# Side-chain edits in a nanobody designed against DNA polymerase III subunit alpha

The starting design is a 126-residue nanobody (VHH) modelled against a mostly helical patch of DNA polymerase III subunit alpha from Gammaproteobacteria.

Target sequence: MEKRDQVIEHVADMYGRDAVSQIITFGTMAAKAVIRDVGRVLGHPYGFVDRISKLIPPDPGMTLAKAFEAEPQLPEIYEADEEVKALIDMARKLEGGHP

Starting design: EVQLVESGGGVVQPGGSLRLSCAASGFTFRKYTMHWVRQAPGKGPEWVSSITGILDFTLYADSVKGRFTISRDNSKNTLYLQMNSLRPEDTALYYCARTRGYLAVLLAEALLSGYSSQGTLVTVSS

Modelled complex:
Amino acid sequence: MEKRDQVIEHVADMYGRDAVSQIITFGTMAAKAVIRDVGRVLGHPYGFVDRISKLIPPDPGMTLAKAFEAEPQLPEIYEADEEVKALIDMARKLEGGHP
Amino acid sequence: EVQLVESGGGVVQPGGSLRLSCAASGFTFRKYTMHWVRQAPGKGPEWVSSITGILDFTLYADSVKGRFTISRDNSKNTLYLQMNSLRPEDTALYYCARTRGYLAVLLAEALLSGYSSQGTLVTVSS
Repeated sequence: MEKRDQVIEHVADMYGRDAVSQIITFGTMAAKAVIRDVGRVLGHPYGFVDRISKLIPPDPGMTLAKAFEAEPQLPEIYEADEEVKALIDMARKLEGGHP
Repeated sequence: EVQLVESGGGVVQPGGSLRLSCAASGFTFRKYTMHWVRQAPGKGPEWVSSITGILDFTLYADSVKGRFTISRDNSKNTLYLQMNSLRPEDTALYYCARTRGYLAVLLAEALLSGYSSQGTLVTVSS
């Protein structure tokens, strides 16, 4: 909750009220969808975000934590690429906000 | 120590082609985002193209889209720029840079940190 609220405040400060509305809906999405929607809200090209999203298994109930355990390239790009790190850090904070 | 050495420049007529190379050493090449930057006489640096590391995502300046192709060969630690349909406006010193991502601020920091490669001169004239 606290980390999600801080992300929402940061987005509102930088990107305005419309972006906050989009971020709030992310809290009900699976990991793959959260990655795509956060990437779009942050303004990354579709192709860049799609390459990250494709590393996340499509399984029901898939979380970013599980995806990182299952896919070795995810930790690797997270450590190597500043845009990937920032995107995933935000997505982790938004993941699973609703039961 | 990090080294980047460019080659492949020369004089070419308008409409011609050149392929530039940038040989890298001293770092894990495949993990870094690589860029081509050019500087025409009397002008500031102009970003040309980027290719991210592991994700292999490419970006181009509007002025070169459709004419230039950036690529990399991670087994040879070498970055390439294939330049086709060259125009006089492409005349510049071309050099490469590395960063940890494609955002412009990262490239600006890299260039300001004493990036000192000589570059390779491309001259497009009749």

Residues are numbered sequentially along each chain, not by an antibody scheme. In the binder's CDR2 loop, I54, L55 and F57 cover a largely nonpolar surface that includes target P45, F48, I52 and I77. From CDR3, R100, Y102, L103 and L106 meet an acidic stretch containing target E79, E82 and E83, while R30 and K31 of CDR1 reach target E76. All structures and effects described here are model predictions, and none has been checked by experiment. Each candidate is made from the working design, the best so far, and compared with it.

## 1. T52N and L103N

Binder T52 only grazes target D81, while binder L103 rests against target E83 and forms a backbone hydrogen bond with it. The predicted effect of placing asparagine at both positions is negative, so the start remains the working design. The candidate cannot be placed reliably on the target. Losing leucine's packing may matter, but the two edits cannot be separated.

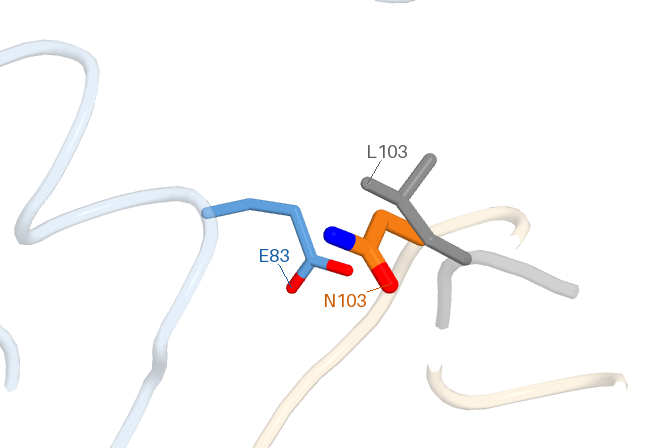
L103N beside target E83, with the candidate laid onto the earlier pose, the old side chain in gray, the new one in orange and the target residue in blue. Throughout, dashed lines are the polar contacts of just the one model drawn; the text goes by what most predictions agree on, which may be fewer bonds.

## 2. F57Y and L103R

Binder F57 lies across target P45, G47, F48 and R51, and binder L103 sits against target E83. Here the predicted effect is positive, and both edits enter the working design.

Y57 covers the same residues as phenylalanine did. R103 keeps the backbone hydrogen bond and the packing with target E83, and adds a salt bridge to it. Elsewhere, binder Y102 gains packing against target H44, and binder L55 loses contact with target F48. Pairing a positive charge with the glutamate is a plausible source of the gain, though neither edit is made alone.

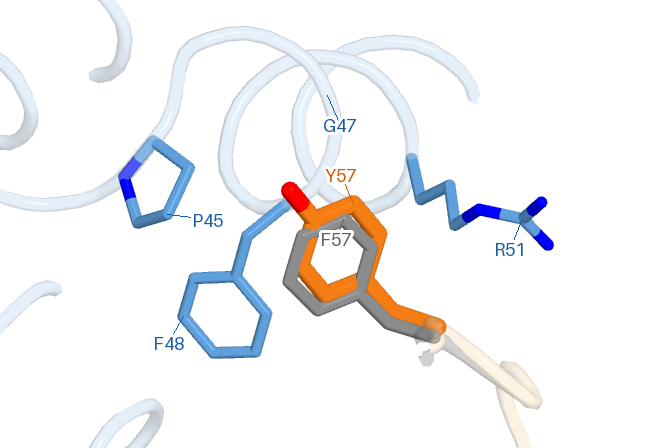
F57Y with target P45, G47, F48 and R51.

## 3. R103I

Isoleucine replaces binder R103, the salt-bridge partner of target E83. The predicted effect is strongly negative, and arginine stays. No dependable binding arrangement emerges. Isoleucine cannot pair with the carboxylate, but the starting design holds its place with an uncharged leucine here, so branching close to the backbone may add to the cost.

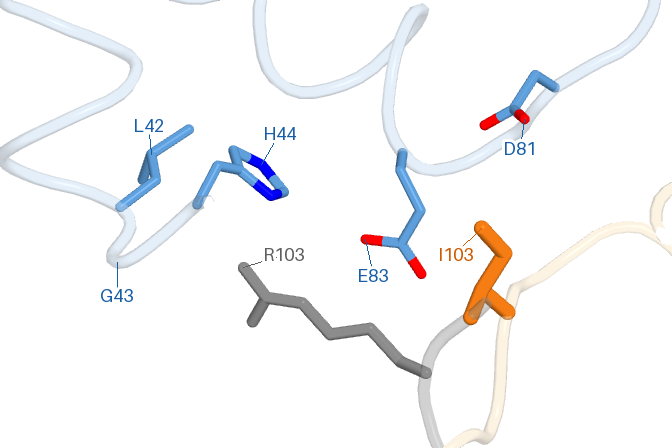
R103I laid onto the earlier pose, with target L42, G43, H44, D81 and E83.

## 4. I54Q

Binder I54, which nestles against target E76 and I77, becomes glutamine. This has a large negative predicted effect and is not kept. The model gives no trustworthy placement for the candidate. A flexible, polar amide is probably a poor substitute for a compact hydrocarbon next to target I77.

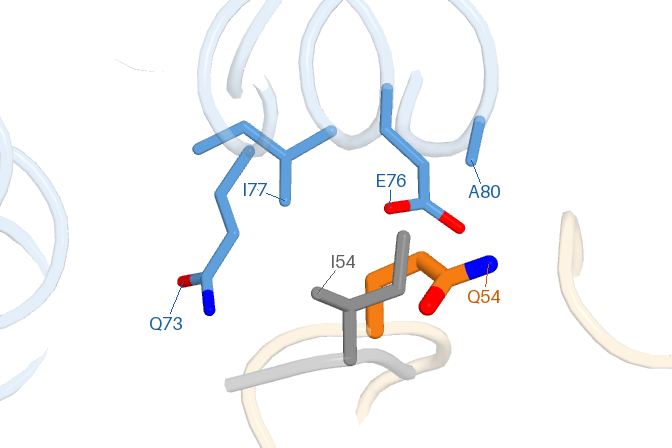
I54Q with target Q73, E76, I77 and A80.

## 5. Y57L and R103N

These edits replace the binder ring that covers target P45, G47, F48 and R51 and the arginine that pairs with target E83. Their joint predicted effect is strongly negative, leaving the working design as it is. The geometry of the complex becomes uncertain. A flat packing surface and a charge pair disappear together, and either loss could be responsible.

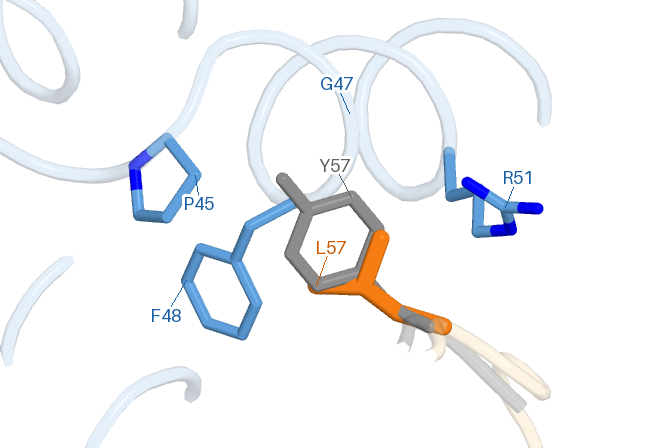
Y57L with target P45, G47, F48 and R51.

## 6. Y57M

Methionine takes the place of binder Y57 over target P45, G47, F48 and R51. The predicted effect is negative by a wide margin, so tyrosine is retained. With this edit alone, the binder no longer has a well-defined position. Hydrophobic character seems insufficient here: a rigid ring can lie flat over a proline and a glycine in a way that a flexible chain probably cannot.

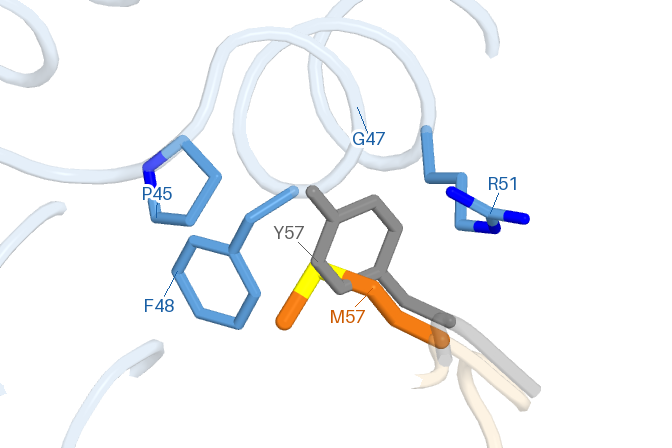
Y57M with target P45, G47, F48 and R51.

## 7. R30A

Binder R30, which forms a salt bridge with target E76, is shortened to alanine. The predicted effect is negative, and the edit is dropped.

The binder still docks, but A30 makes no lasting contact. Binder L55 regains target F48, binder D56 adds a backbone hydrogen bond to target R51, and binder Y102 loses its packing against target H44. These shifts apparently do not repay the lost salt bridge, which seems to support the interface without being essential to its geometry.

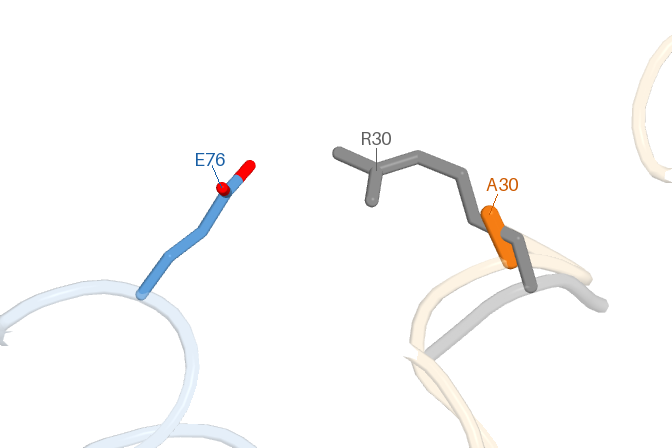
R30A with target E76.

## 8. R103G

Glycine removes the binder side chain that lies along target E83 and pairs with its charge. A strongly negative predicted effect follows, and R103 remains. The model cannot settle on a bound arrangement. Glycine could in principle keep the backbone hydrogen bond, so the likely costs are the missing side-chain contacts and a more flexible CDR3.

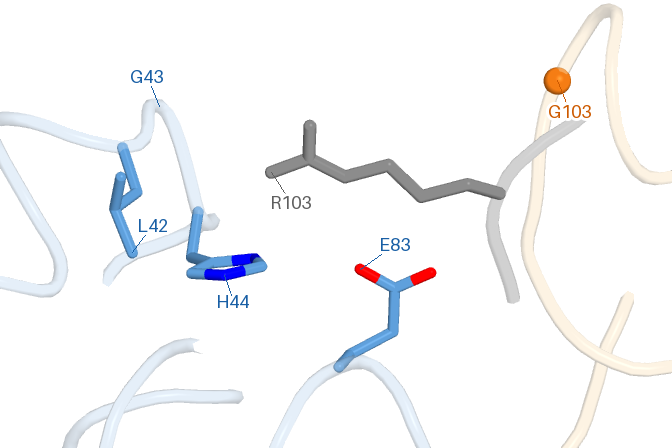
R103G laid onto the earlier pose, with target L42, G43, H44 and E83.

## 9. Y57V and Y102A

Binder Y57 covers the patch around target P45 and G47, while binder Y102 hydrogen-bonds to target H44 and presses against H44, F48 and E83. For this pair the predicted effect is large and negative, and neither edit is carried forward. No reliable complex results. Both rings touch target F48, so shrinking them probably leaves that surface poorly covered, although each edit's share is unknown.

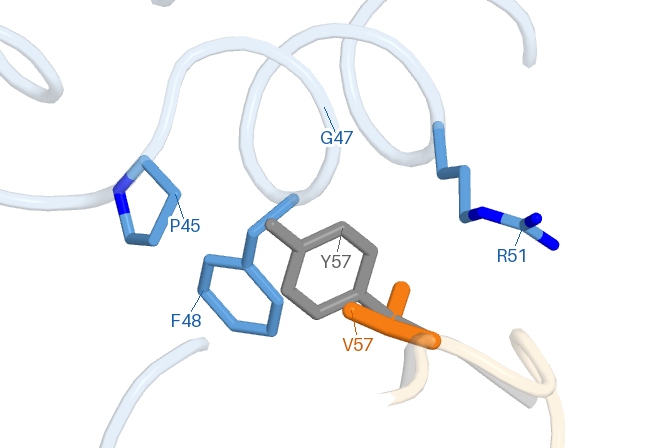
Y57V laid onto the earlier pose, with target P45, G47, F48 and R51.

## 10. G53S

Serine adds a small side chain at binder G53, which only brushes target I77. The predicted effect is sharply negative, and glycine stays. The candidate's placement is uncertain, and so light a contact does not explain why. There may be no room for a side chain, or CDR2 may need a backbone shape that glycine adopts most easily.

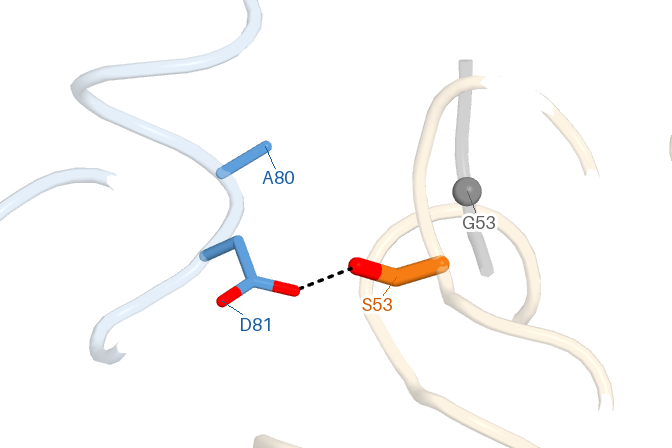
G53S with target A80 and D81.

## 11. L55H

Histidine replaces binder L55, which sits among target R51, I52, I77 and the target's own L55, and makes a backbone hydrogen bond to R51. The edit has a strongly negative predicted effect and is set aside. The model finds no convincing way to dock it. A polar, planar imidazole probably fits this mostly aliphatic hollow less well than leucine.

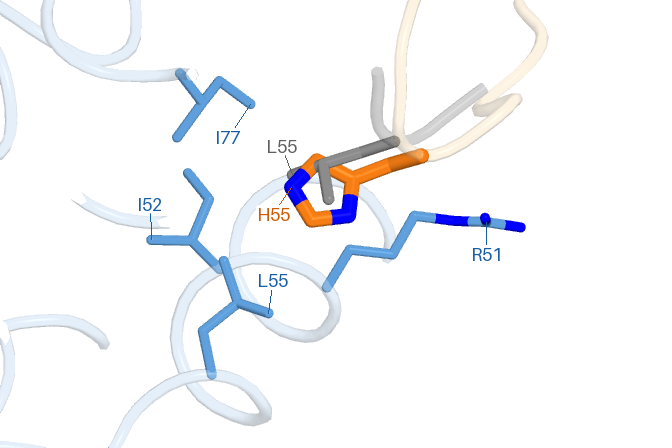
Binder L55H laid onto the earlier pose, with target R51, I52, L55 and I77.

## 12. L55D

The same binder leucine, lodged between target R51 and its nonpolar neighbours, becomes aspartate. Again the predicted effect is strongly negative, and leucine is kept. No clear binding mode appears. Although aspartate might pair with target R51, burying a carboxylate among hydrocarbon side chains is costly. Together with histidine, this points to a need for a nonpolar residue.

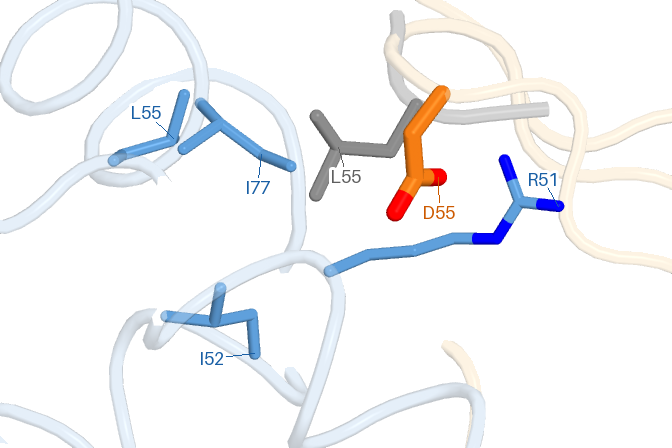
Binder L55D laid onto the earlier pose, with target R51, I52, L55 and I77.

## 13. I54T and Y102T

Threonine replaces both binder I54, which touches target E76 and I77, and binder Y102, which touches target H44, F48 and E83. The working design is unchanged, because the predicted effect is heavily negative. New contacts cannot be assigned with confidence. Threonine offers less nonpolar surface than isoleucine and far less reach than tyrosine, and both shortfalls may contribute.

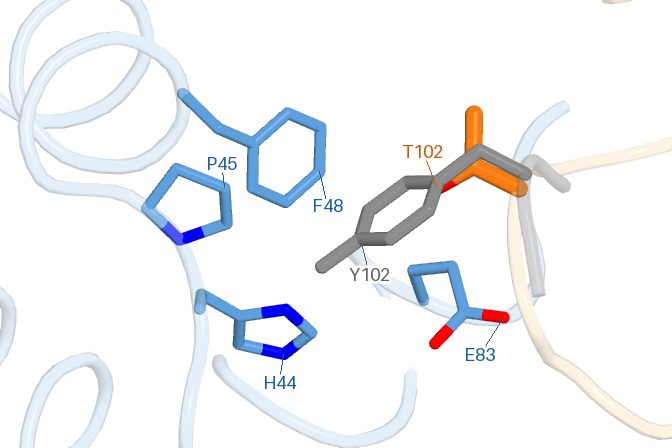
Y102T laid onto the earlier pose, with target H44, P45, F48 and E83.

## 14. R100K and Y102L

Binder R100 hydrogen-bonds to the backbone of target E79, leans on A80 and E82, and holds E82 through a salt bridge and a backbone-to-backbone hydrogen bond. Binder Y102 spans target H44, F48 and E83. The predicted effect of the two edits is strongly negative, and both are discarded.

The bound orientation is left unresolved. Lysine keeps the charge but lacks arginine's broad hydrogen-bonding group, while leucine has neither ring nor hydroxyl. Either difference could explain the result.

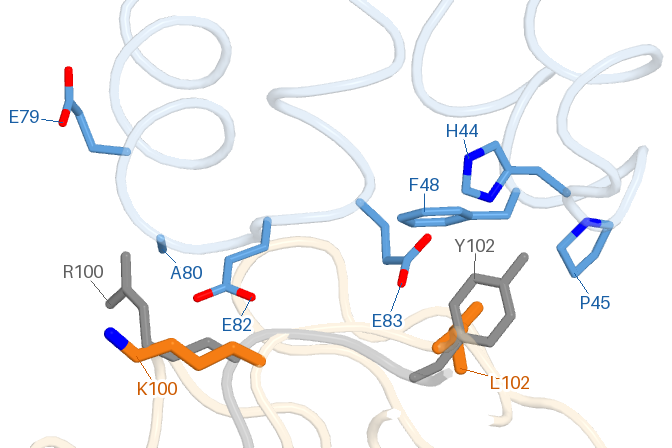
R100K and Y102L with target H44, P45, F48, E79, A80, E82 and E83.

## 15. R100E

This edit reverses the charge of binder R100, which contacts target E79, A80 and E82. Its predicted effect is large and negative, so arginine remains. The candidate has no dependable position on the target. Glutamate cannot donate arginine's side-chain hydrogen bonds and is probably repelled by the surrounding acidic residues.

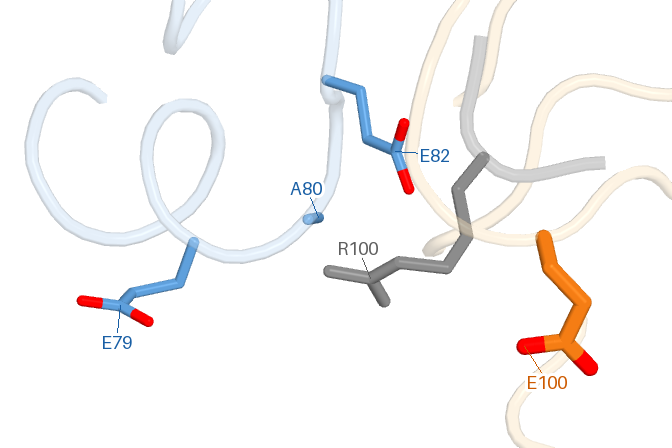
R100E laid onto the earlier pose, with target E79, A80 and E82.

## 16. A110K

Lysine replaces binder A110, a CDR3 residue with no persistent target contact. The predicted effect is strongly positive, and K110 joins Y57 and R103 in the working design.

K110 makes no stable contact either, and binder L106 loses its packing against target E82, so the contacts do not explain the gain. Added positive charge may complement the acidic site from a distance, or lysine may favor a useful loop conformation.

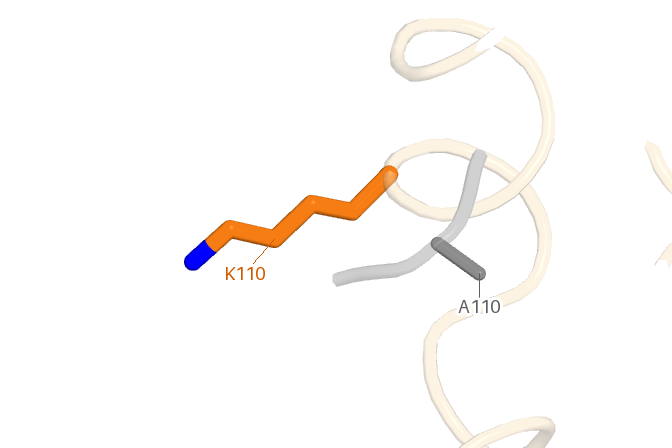
A110K with the earlier binder laid onto the new pose and no target residue close enough to draw.

## 17. I54L and Y102F

Binder I54, against target E76 and I77, becomes its isomer leucine, and binder Y102, hydrogen-bonded to target H44 and touching F48 and E83, becomes phenylalanine. The predicted effect is strongly negative, and neither edit is adopted.

L54 keeps the same partners. F102 lies against target P45 and F48 but no longer engages H44 or E83. Binder L55 trades target L55 for F48, and binder D56 gains a backbone hydrogen bond to target R51. Binder Y57 and R100 lose their packing with target P45 and A80, respectively. The missing hydroxyl is a plausible cause, since it may hold the ring in place, but a contribution from I54L cannot be excluded.

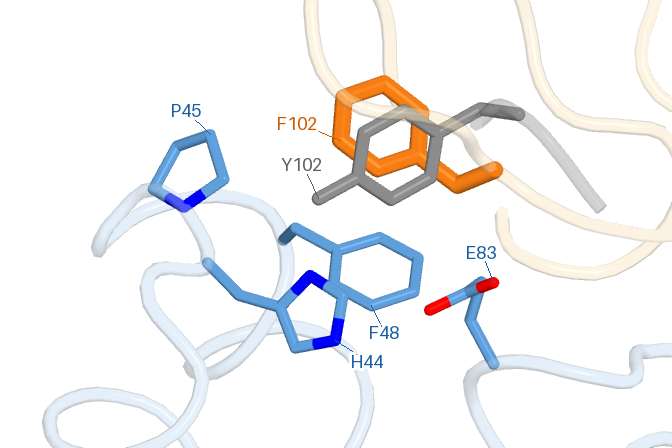
Y102F with target H44, P45, F48 and E83.

## The final design and what the target wants

The best design is candidate 16, which carries F57Y, L103R and A110K. Relative to the start, their combined predicted effect is strongly positive, and the interface is modelled with confidence. In this complex, binder R103 also hydrogen-bonds to target H44 and the backbone of target L42.

Final design: EVQLVESGGGVVQPGGSLRLSCAASGFTFRKYTMHWVRQAPGKGPEWVSSITGILDYTLYADSVKGRFTISRDNSKNTLYLQMNSLRPEDTALYYCARTRGYRAVLLAEKLLSGYSSQGTLVTVSS

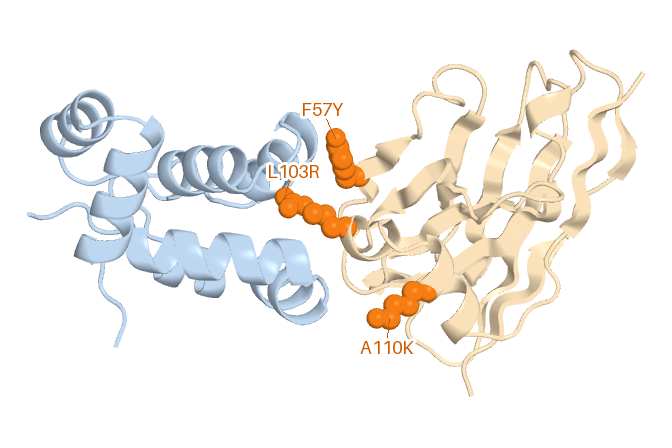
The whole final complex, with the target in pale blue, the binder in pale orange and the side chains that differ from the start as orange spheres.

Over the target's nonpolar surface, the predictions favor a closely fitted CDR2: glycine at binder position 53, isoleucine at 54 against target I77, leucine at 55 in the hollow by target I52, and an aromatic ring at 57 over target P45 and G47. Tyrosine is favored at binder position 102, where it both touches target F48 and hydrogen-bonds to H44, although that position is only ever edited alongside another.

Along the acidic stretch, the predictions favor positive charge. Binder R100 engages target E79 and E82, binder R103 pairs with target E83, and binder R30 gives more modest support at target E76. Lysine at binder position 110 is favored without a steady contact. The changes to avoid, by these predictions, are polar residues at binder positions 54 and 55, even a small side chain at 53, a nonaromatic residue at 57, an acid at 100, and the loss of arginine at 30 or 103.